The target is a ferrous iron transporter FeoA domain-containing protein from Pyrodictium occultum.

Target sequence: MVDEILRRPDPSGRYVIVVRRTSTSWEELKKLLKGYGLEVEEAGDVVILRTRSRRIAREVALQALKMGILDSG

Starting minibinder: MKEKLYRFRFEDGKLVLIKGENVSEEVKEIVRKYAEKLEKEYKKLGVSGYERKEVKLKDGRLIIPYFVIYLIKGKHKIAIYVRVIEQ

Predicted starting complex, target first:
Amino acid sequence: MVDEILRRPDPSGRYVIVVRRTSTSWEELKKLLKGYGLEVEEAGDVVILRTRSRRIAREVALQALKMGILDSG
Amino acid sequence: MKEKLYRFRFEDGKLVLIKGENVSEEVKEIVRKYAEKLEKEYKKLGVSGYERKEVKLKDGRLIIPYFVIYLIKGKHKIAIYVRVIEQ
């Protein structure tokens, strides 16, 4: 699942990860993401995370999956 | 500020409501038309995608649909997150 959603970047070269936004889980993830240089867009009850680094995107997606907040669409 | 949140999925030419109550036909039509256009464009490109739109409804409310375009096993699936902003 994670490797499939990160197989192709978008036309700008960015990988996109969507996470579910709850007050607790998002706060935990924000701490873990400090320093990664992610583009963050809060879209109501989800947060859209974007990066040009497949490695970082994979790390973030795996962490979100472990936390049970990775949104698969 | 109050907002309503809707979720859709566009896959295999069909728009499916995933989350939301009392979603107007105007909102569904706007989302469907954008999803169809994006599927065609990204099919030509052969990549994933992300696009954000802002659309004003007839009654003056603003909607902000976010389109996350996945390419999985040669097919596009579009996850759609909609914020409806009360004015």

Every structure and outcome here is a computed prediction, and none comes from a measurement.

Trial 1 gives the binder phenylalanine in place of Leu5 and threonine in place of Tyr66, and it ranks far worse than the starting design, our first baseline. Both sit on strands. Tyr66 lies against the target's Glu41, Ala43 and Ile48, while the short threonine reaches only Ile48. Phe5 keeps target Gly44 but loses Asp45, so either substitution could be responsible.

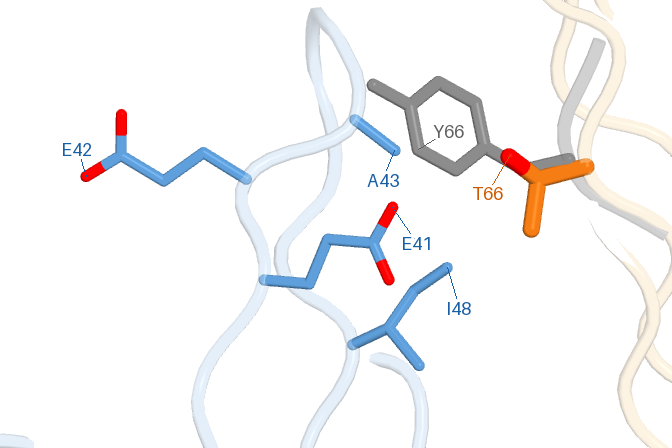
Threonine (orange) in place of Tyr66 (gray), with target Glu41, Ala43 and Ile48 (blue). In every panel, a dashed line is a polar contact in that particular model; only those that persist from model to model count as bonds in the text.

Trial 2, with glutamate in place of Tyr50 and leucine in place of Ile72, is predicted to be very harmful. Tyr50, on the third strand, hydrogen-bonds to target Glu41 and rests on Ile48 and Arg50. Glutamate forms salt bridges with target Arg14 and Arg50, but sits near the negative Asp10. Leu72 gains contact with target Glu4, yet the gains apparently cannot offset the lost ring and the repulsion.

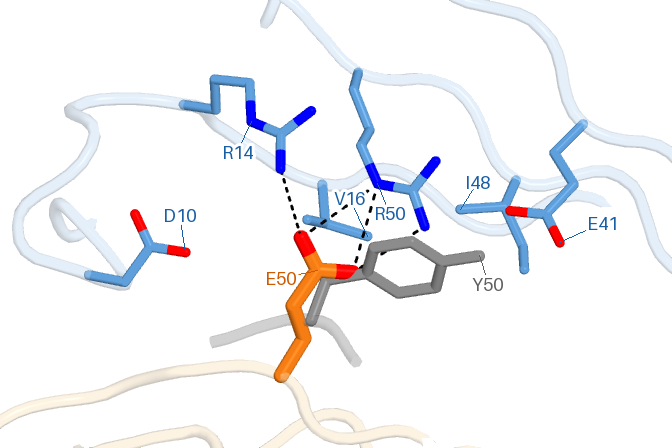
Glutamate in place of Tyr50, among target Asp10, Arg14, Glu41, Ile48 and Arg50.

Trial 3 puts asparagine in place of Ser48 and ranks better. This loop serine hydrogen-bonds to the target backbone at Arg8, Pro9 and Asp10. Asparagine bonds to the backbone of Glu4 and Arg8, leans on Arg8, and pairs its own backbone with that of Pro9. Its longer amide seems to seat the loop better, and binder Tyr70 and Ile72 gain contacts near the target's N-terminus. This becomes the baseline.

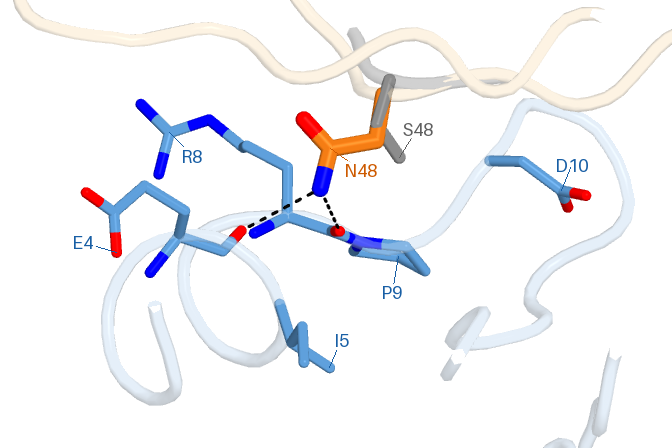
Asparagine in place of Ser48, beside target Glu4, Arg8, Pro9 and Asp10.

Trial 4 combines isoleucine in place of Glu3, valine in place of Arg52, asparagine in place of Tyr66 and phenylalanine in place of Tyr70. It ranks far worse. Arg52's salt bridge to target Glu41 disappears, although binder Arg83 forms another. Asn66 retains only target Ile48, and Phe70 only Ile5. Position 3 had little contact to lose, so the other substitutions are likelier causes.

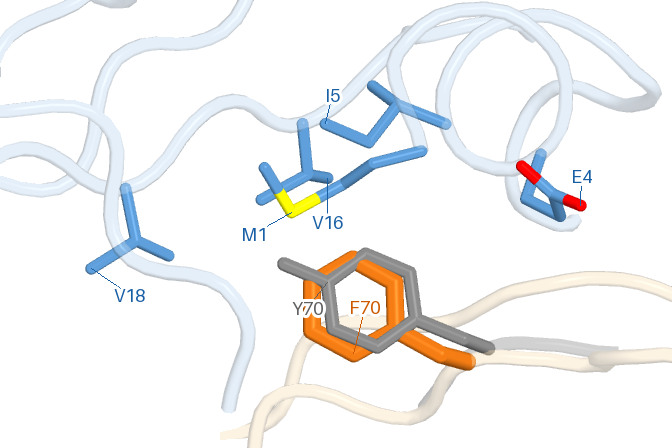
Phenylalanine in place of Tyr70, near target Met1, Glu4 and Ile5.

In trial 5, phenylalanine in place of Tyr66 is predicted to be harmful. The ring still meets target Glu41, Ala43 and Ile48, so the contacts do not explain the drop. Only a hydroxyl has gone, which suggests that a polar tip is useful beside Glu41.

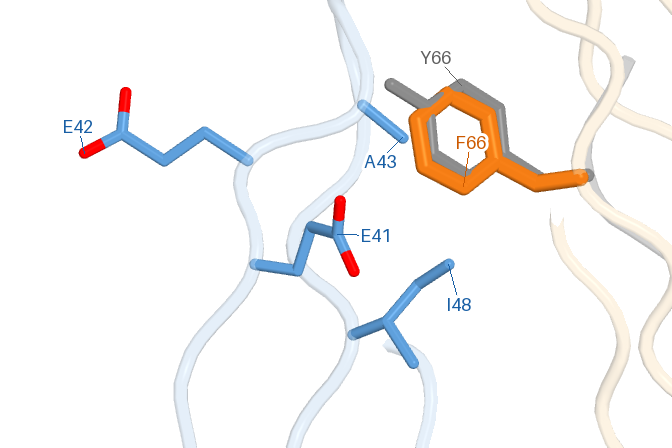
Phenylalanine in place of Tyr66, with target Glu41, Ala43 and Ile48.

Trial 6 has isoleucine in place of Leu5, aspartate in place of Leu45, glutamate in place of Tyr66 and isoleucine in place of Val68, and ranks far worse. In the baseline, Val68 sits on target Val16 and Val18, and Leu45 grazes Pro11. The variant cannot be placed reliably, so its contacts are unknown. Repulsion between Glu66 and target Glu41 is one possible cause.

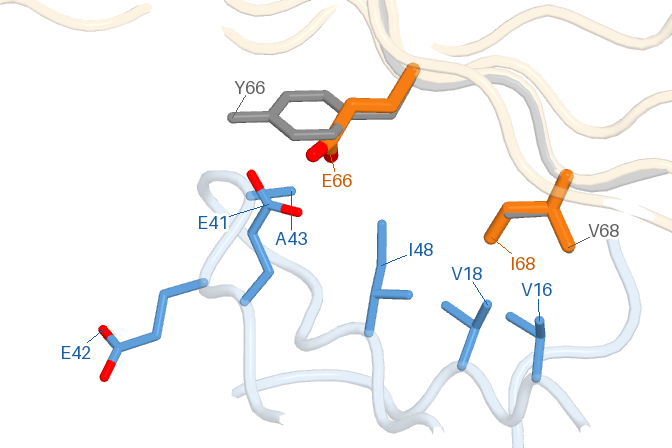
Glutamate in place of Tyr66 and isoleucine in place of Val68, overlaid on the baseline pose by target Val16, Val18, Glu41 and Ile48.

Trial 7 tests phenylalanine in place of both Asn48 and Tyr50, a pair predicted to be very harmful. Phe48 touches target Ile5 but gives up asparagine's bonds to the target backbone. Phe50 still covers target Ile48 and Arg50 but has no hydroxyl for Glu41, which bonds to binder Tyr66 instead. Hydrophobic contact seems a poor exchange for those polar links.

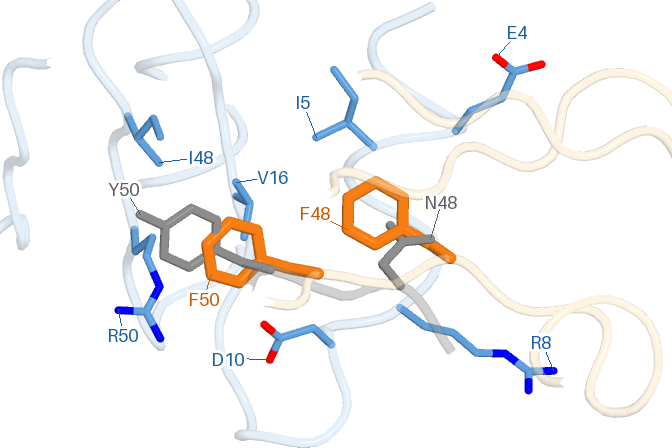
Phenylalanine in place of Asn48 and Tyr50, with target Glu4, Ile5, Arg8, Ile48 and Arg50.

With phenylalanine in place of Arg9 and alanine in place of Arg52, trial 8 ranks far worse. Arg9, on the first strand, hydrogen-bonds to the backbone of the target's terminal Gly73, which phenylalanine only brushes. Alanine loses the salt bridge to target Glu41. Both arginines plausibly suit these acidic surroundings, but we cannot separate their contributions.

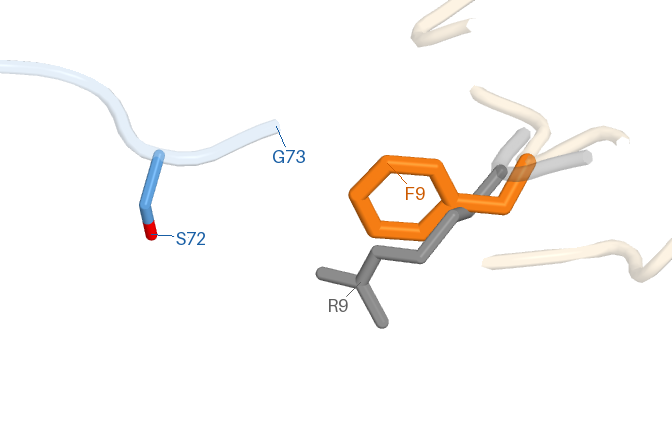
Phenylalanine in place of Arg9, beside target Ser72 and Gly73.

Trial 9 brings histidine in place of Arg7 and arginine in place of Tyr70, and is predicted to be helpful. On the first strand, position 7 trades a salt bridge with target Asp71 for a hydrogen bond to the backbone of Gly73. On the fourth, Arg70 stays against target Ile5 and reaches the backbone of Val16. Binder Lys77 loses its bond to target Ser72, but the new backbone bonds may outweigh that. Both substitutions enter the baseline.

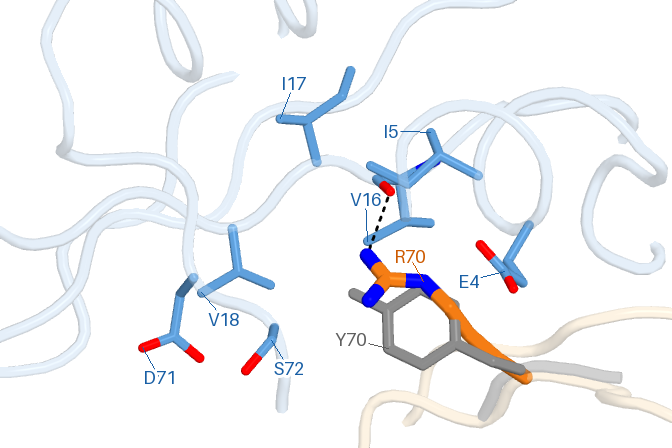
Arginine in place of Tyr70, with target Glu4, Ile5 and Val16.

Trial 10, alanine in place of Val68, ranks worse. From the fourth strand, valine fits against target Val16 and Val18, whereas alanine scarcely reaches Val18. Binder Tyr50 picks up contact with target Val16, but Arg70 loses its hydrogen bond there. The smaller side chain probably leaves this hydrophobic patch underfilled.

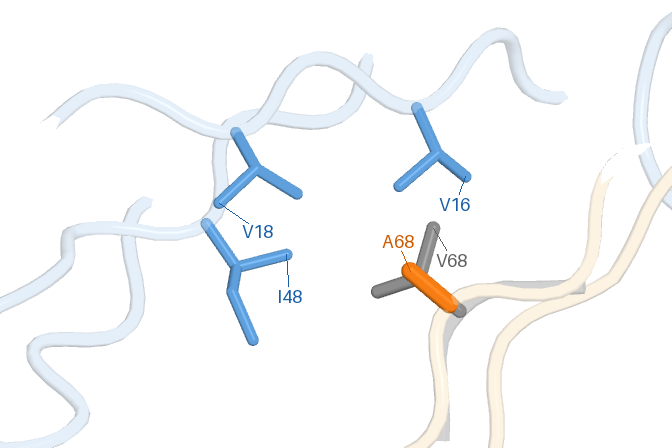
Alanine in place of Val68, facing target Val16, Val18 and Ile48.

Trial 11 uses asparagine in place of Arg9, serine in place of Tyr42, tryptophan in place of Tyr50 and methionine in place of Arg70. The set is predicted to be very harmful. Positions 9, 50 and 70 lose their hydrogen bonds to target Gly73, Glu41 and Val16, respectively, though tryptophan preserves the packing. On the binder's helix, serine no longer reaches target Pro11. Any of these losses could matter.

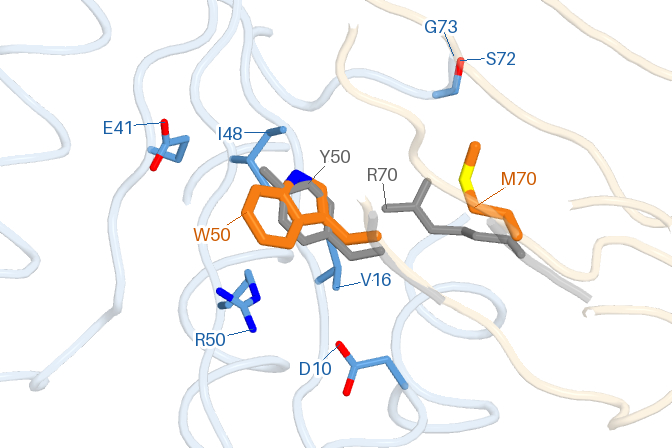
Tryptophan in place of Tyr50 and methionine in place of Arg70, with target Val16, Glu41, Ile48, Arg50 and Gly73.

Trial 12 carries leucine in place of Lys28, aspartate in place of both Gly46 and Asn48, and tyrosine in place of Arg70. Together they are predicted to be harmless, ranking about level, and the baseline stays. Position 46 swaps a backbone hydrogen bond to target Arg8 for a salt bridge. Asp48 keeps contact with target Arg8 and Pro9 but drops the bonds to Glu4 and Arg8, and Tyr70 drops the bond to Val16. Position 28 is off the interface. Gains and losses may simply cancel.

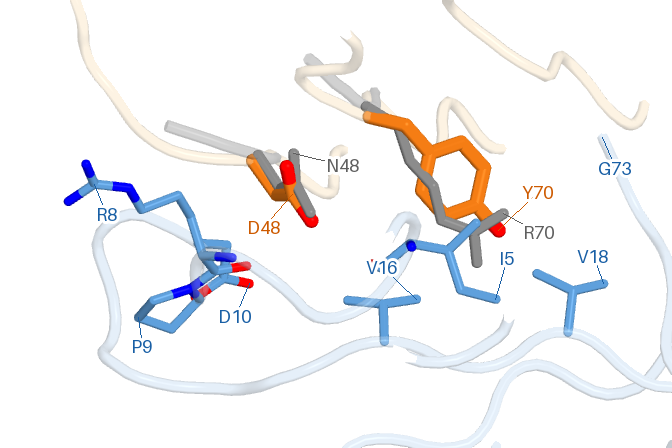
Aspartate in place of Asn48 and tyrosine in place of Arg70, near target Ile5, Arg8, Pro9 and Val16.

In trial 13, valine in place of Asn48 with methionine in place of Tyr66 ranks far worse. Valine still touches target Arg8, but the hydrogen bonds at this position vanish. Methionine keeps tyrosine's packing partners, while binder Tyr50 loses its bond to target Glu41. The missing amide is a plausible cause, though trial 5 warns that position 66 can suffer with its contacts intact.

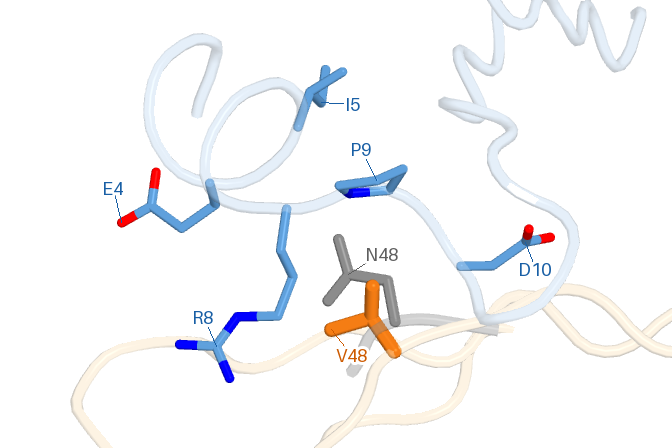
Valine in place of Asn48, beside target Glu4, Arg8 and Pro9.

Trial 14 takes arginine in place of His7, isoleucine in place of Val68, tyrosine in place of Leu71 and leucine in place of Arg83, and is predicted to be very harmful. Position 7 regains its salt bridge to target Asp71 at the expense of the Gly73 bond, and Ile68 keeps valine's partners. Tyr71 only skims target Arg8, where leucine rested. Leu83 loses target Gly44, and binder Leu5 loses both Gly44 and Asp45, so a looser hold on that turn may contribute.

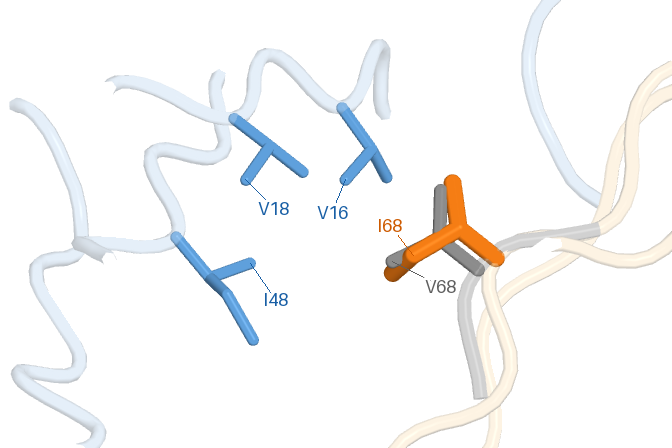
Isoleucine in place of Val68, facing target Val16, Val18 and Ile48.

Trial 15 introduces threonine in place of Val47, leucine in place of Ile63, aspartate in place of Gly74 and arginine in place of Lys77. It ranks better and becomes the baseline. In the loop, Val47 rests on target Pro11, while threonine lightly touches Arg8, Pro9 and Pro11. Arg77 just reaches target Ser72, and positions 63 and 74 make no lasting contact before or after. The contacts leave this gain unexplained.

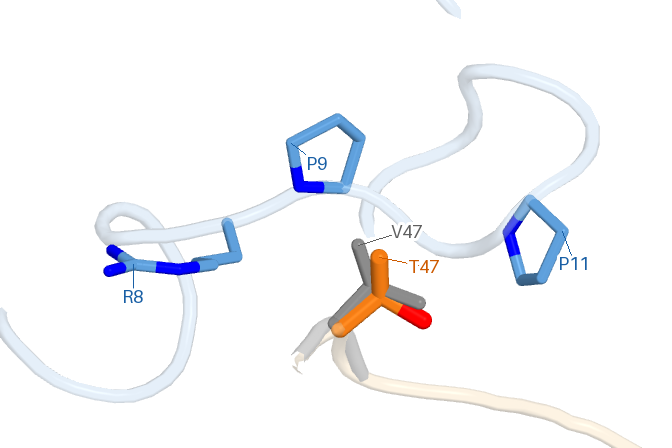
Threonine in place of Val47, near target Arg8, Pro9 and Pro11.

Trial 16 pairs arginine in place of Tyr42 with tryptophan in place of Tyr50, and ranks far worse. Arg42 keeps the contact with target Pro11. Tryptophan spreads over target Val16, Ile48 and Arg50 but lacks the bond to Glu41, and binder Arg70 comes away from target Ile5. The bulkier ring may fit poorly, although it is never tested alone.

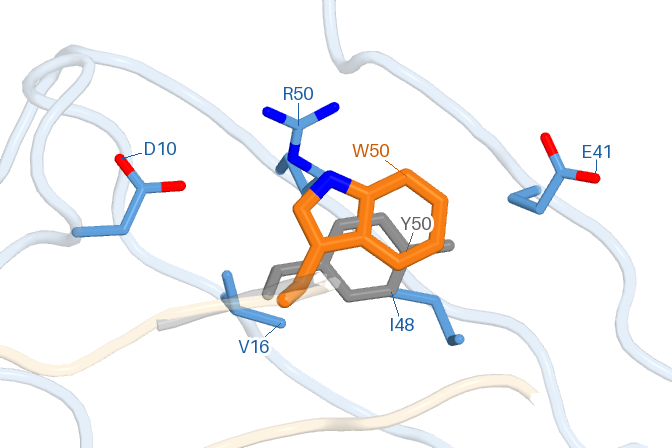
Tryptophan in place of Tyr50, among target Val16, Glu41, Ile48 and Arg50.

The best design is therefore that of trial 15, carrying His7, Thr47, Asn48, Leu63, Arg70, Asp74 and Arg77. It ranks far better than the start, and its interface is predicted with confidence.

Final sequence: MKEKLYHFRFEDGKLVLIKGENVSEEVKEIVRKYAEKLEKEYKKLGTNGYERKEVKLKDGRLLIPYFVIRLIKDKHRIAIYVRVIEQ

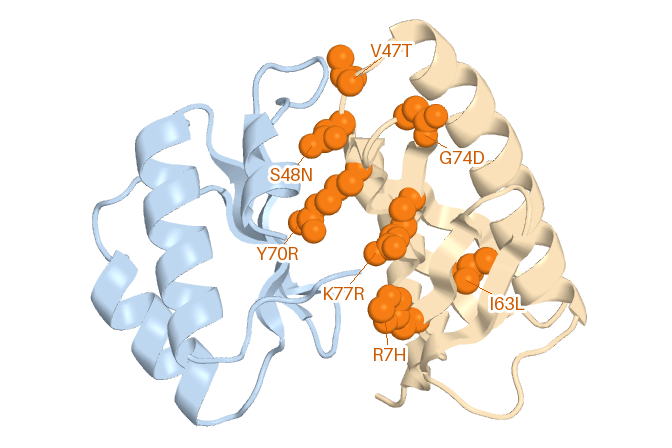
The final complex, with the target pale blue, the binder pale orange and the substituted side chains as orange spheres.

So what does this target want? Against its strands, the predictions favor tyrosines at binder positions 50 and 66, covering target Ile48 with hydroxyls available near Glu41, and valine at 68 over target Val16 and Val18. Binder Tyr81, never varied, extends that patch. Around it, they favor side chains that hydrogen-bond to the target's backbone: most clearly Asn48, and also Arg9 and the pair His7 and Arg70. They also favor keeping Arg52 opposite target Glu41, Tyr42 on target Pro11, and Leu5 and Arg83 at the target's Gly44 turn, though that evidence comes from combined substitutions.

The predictions argue against removing the hydroxyl at binder position 66 or shrinking position 68. Less directly, they discourage hydrophobic residues at 48, replacing Tyr50, and giving up hydrogen bonds or salt bridges for nonpolar bulk.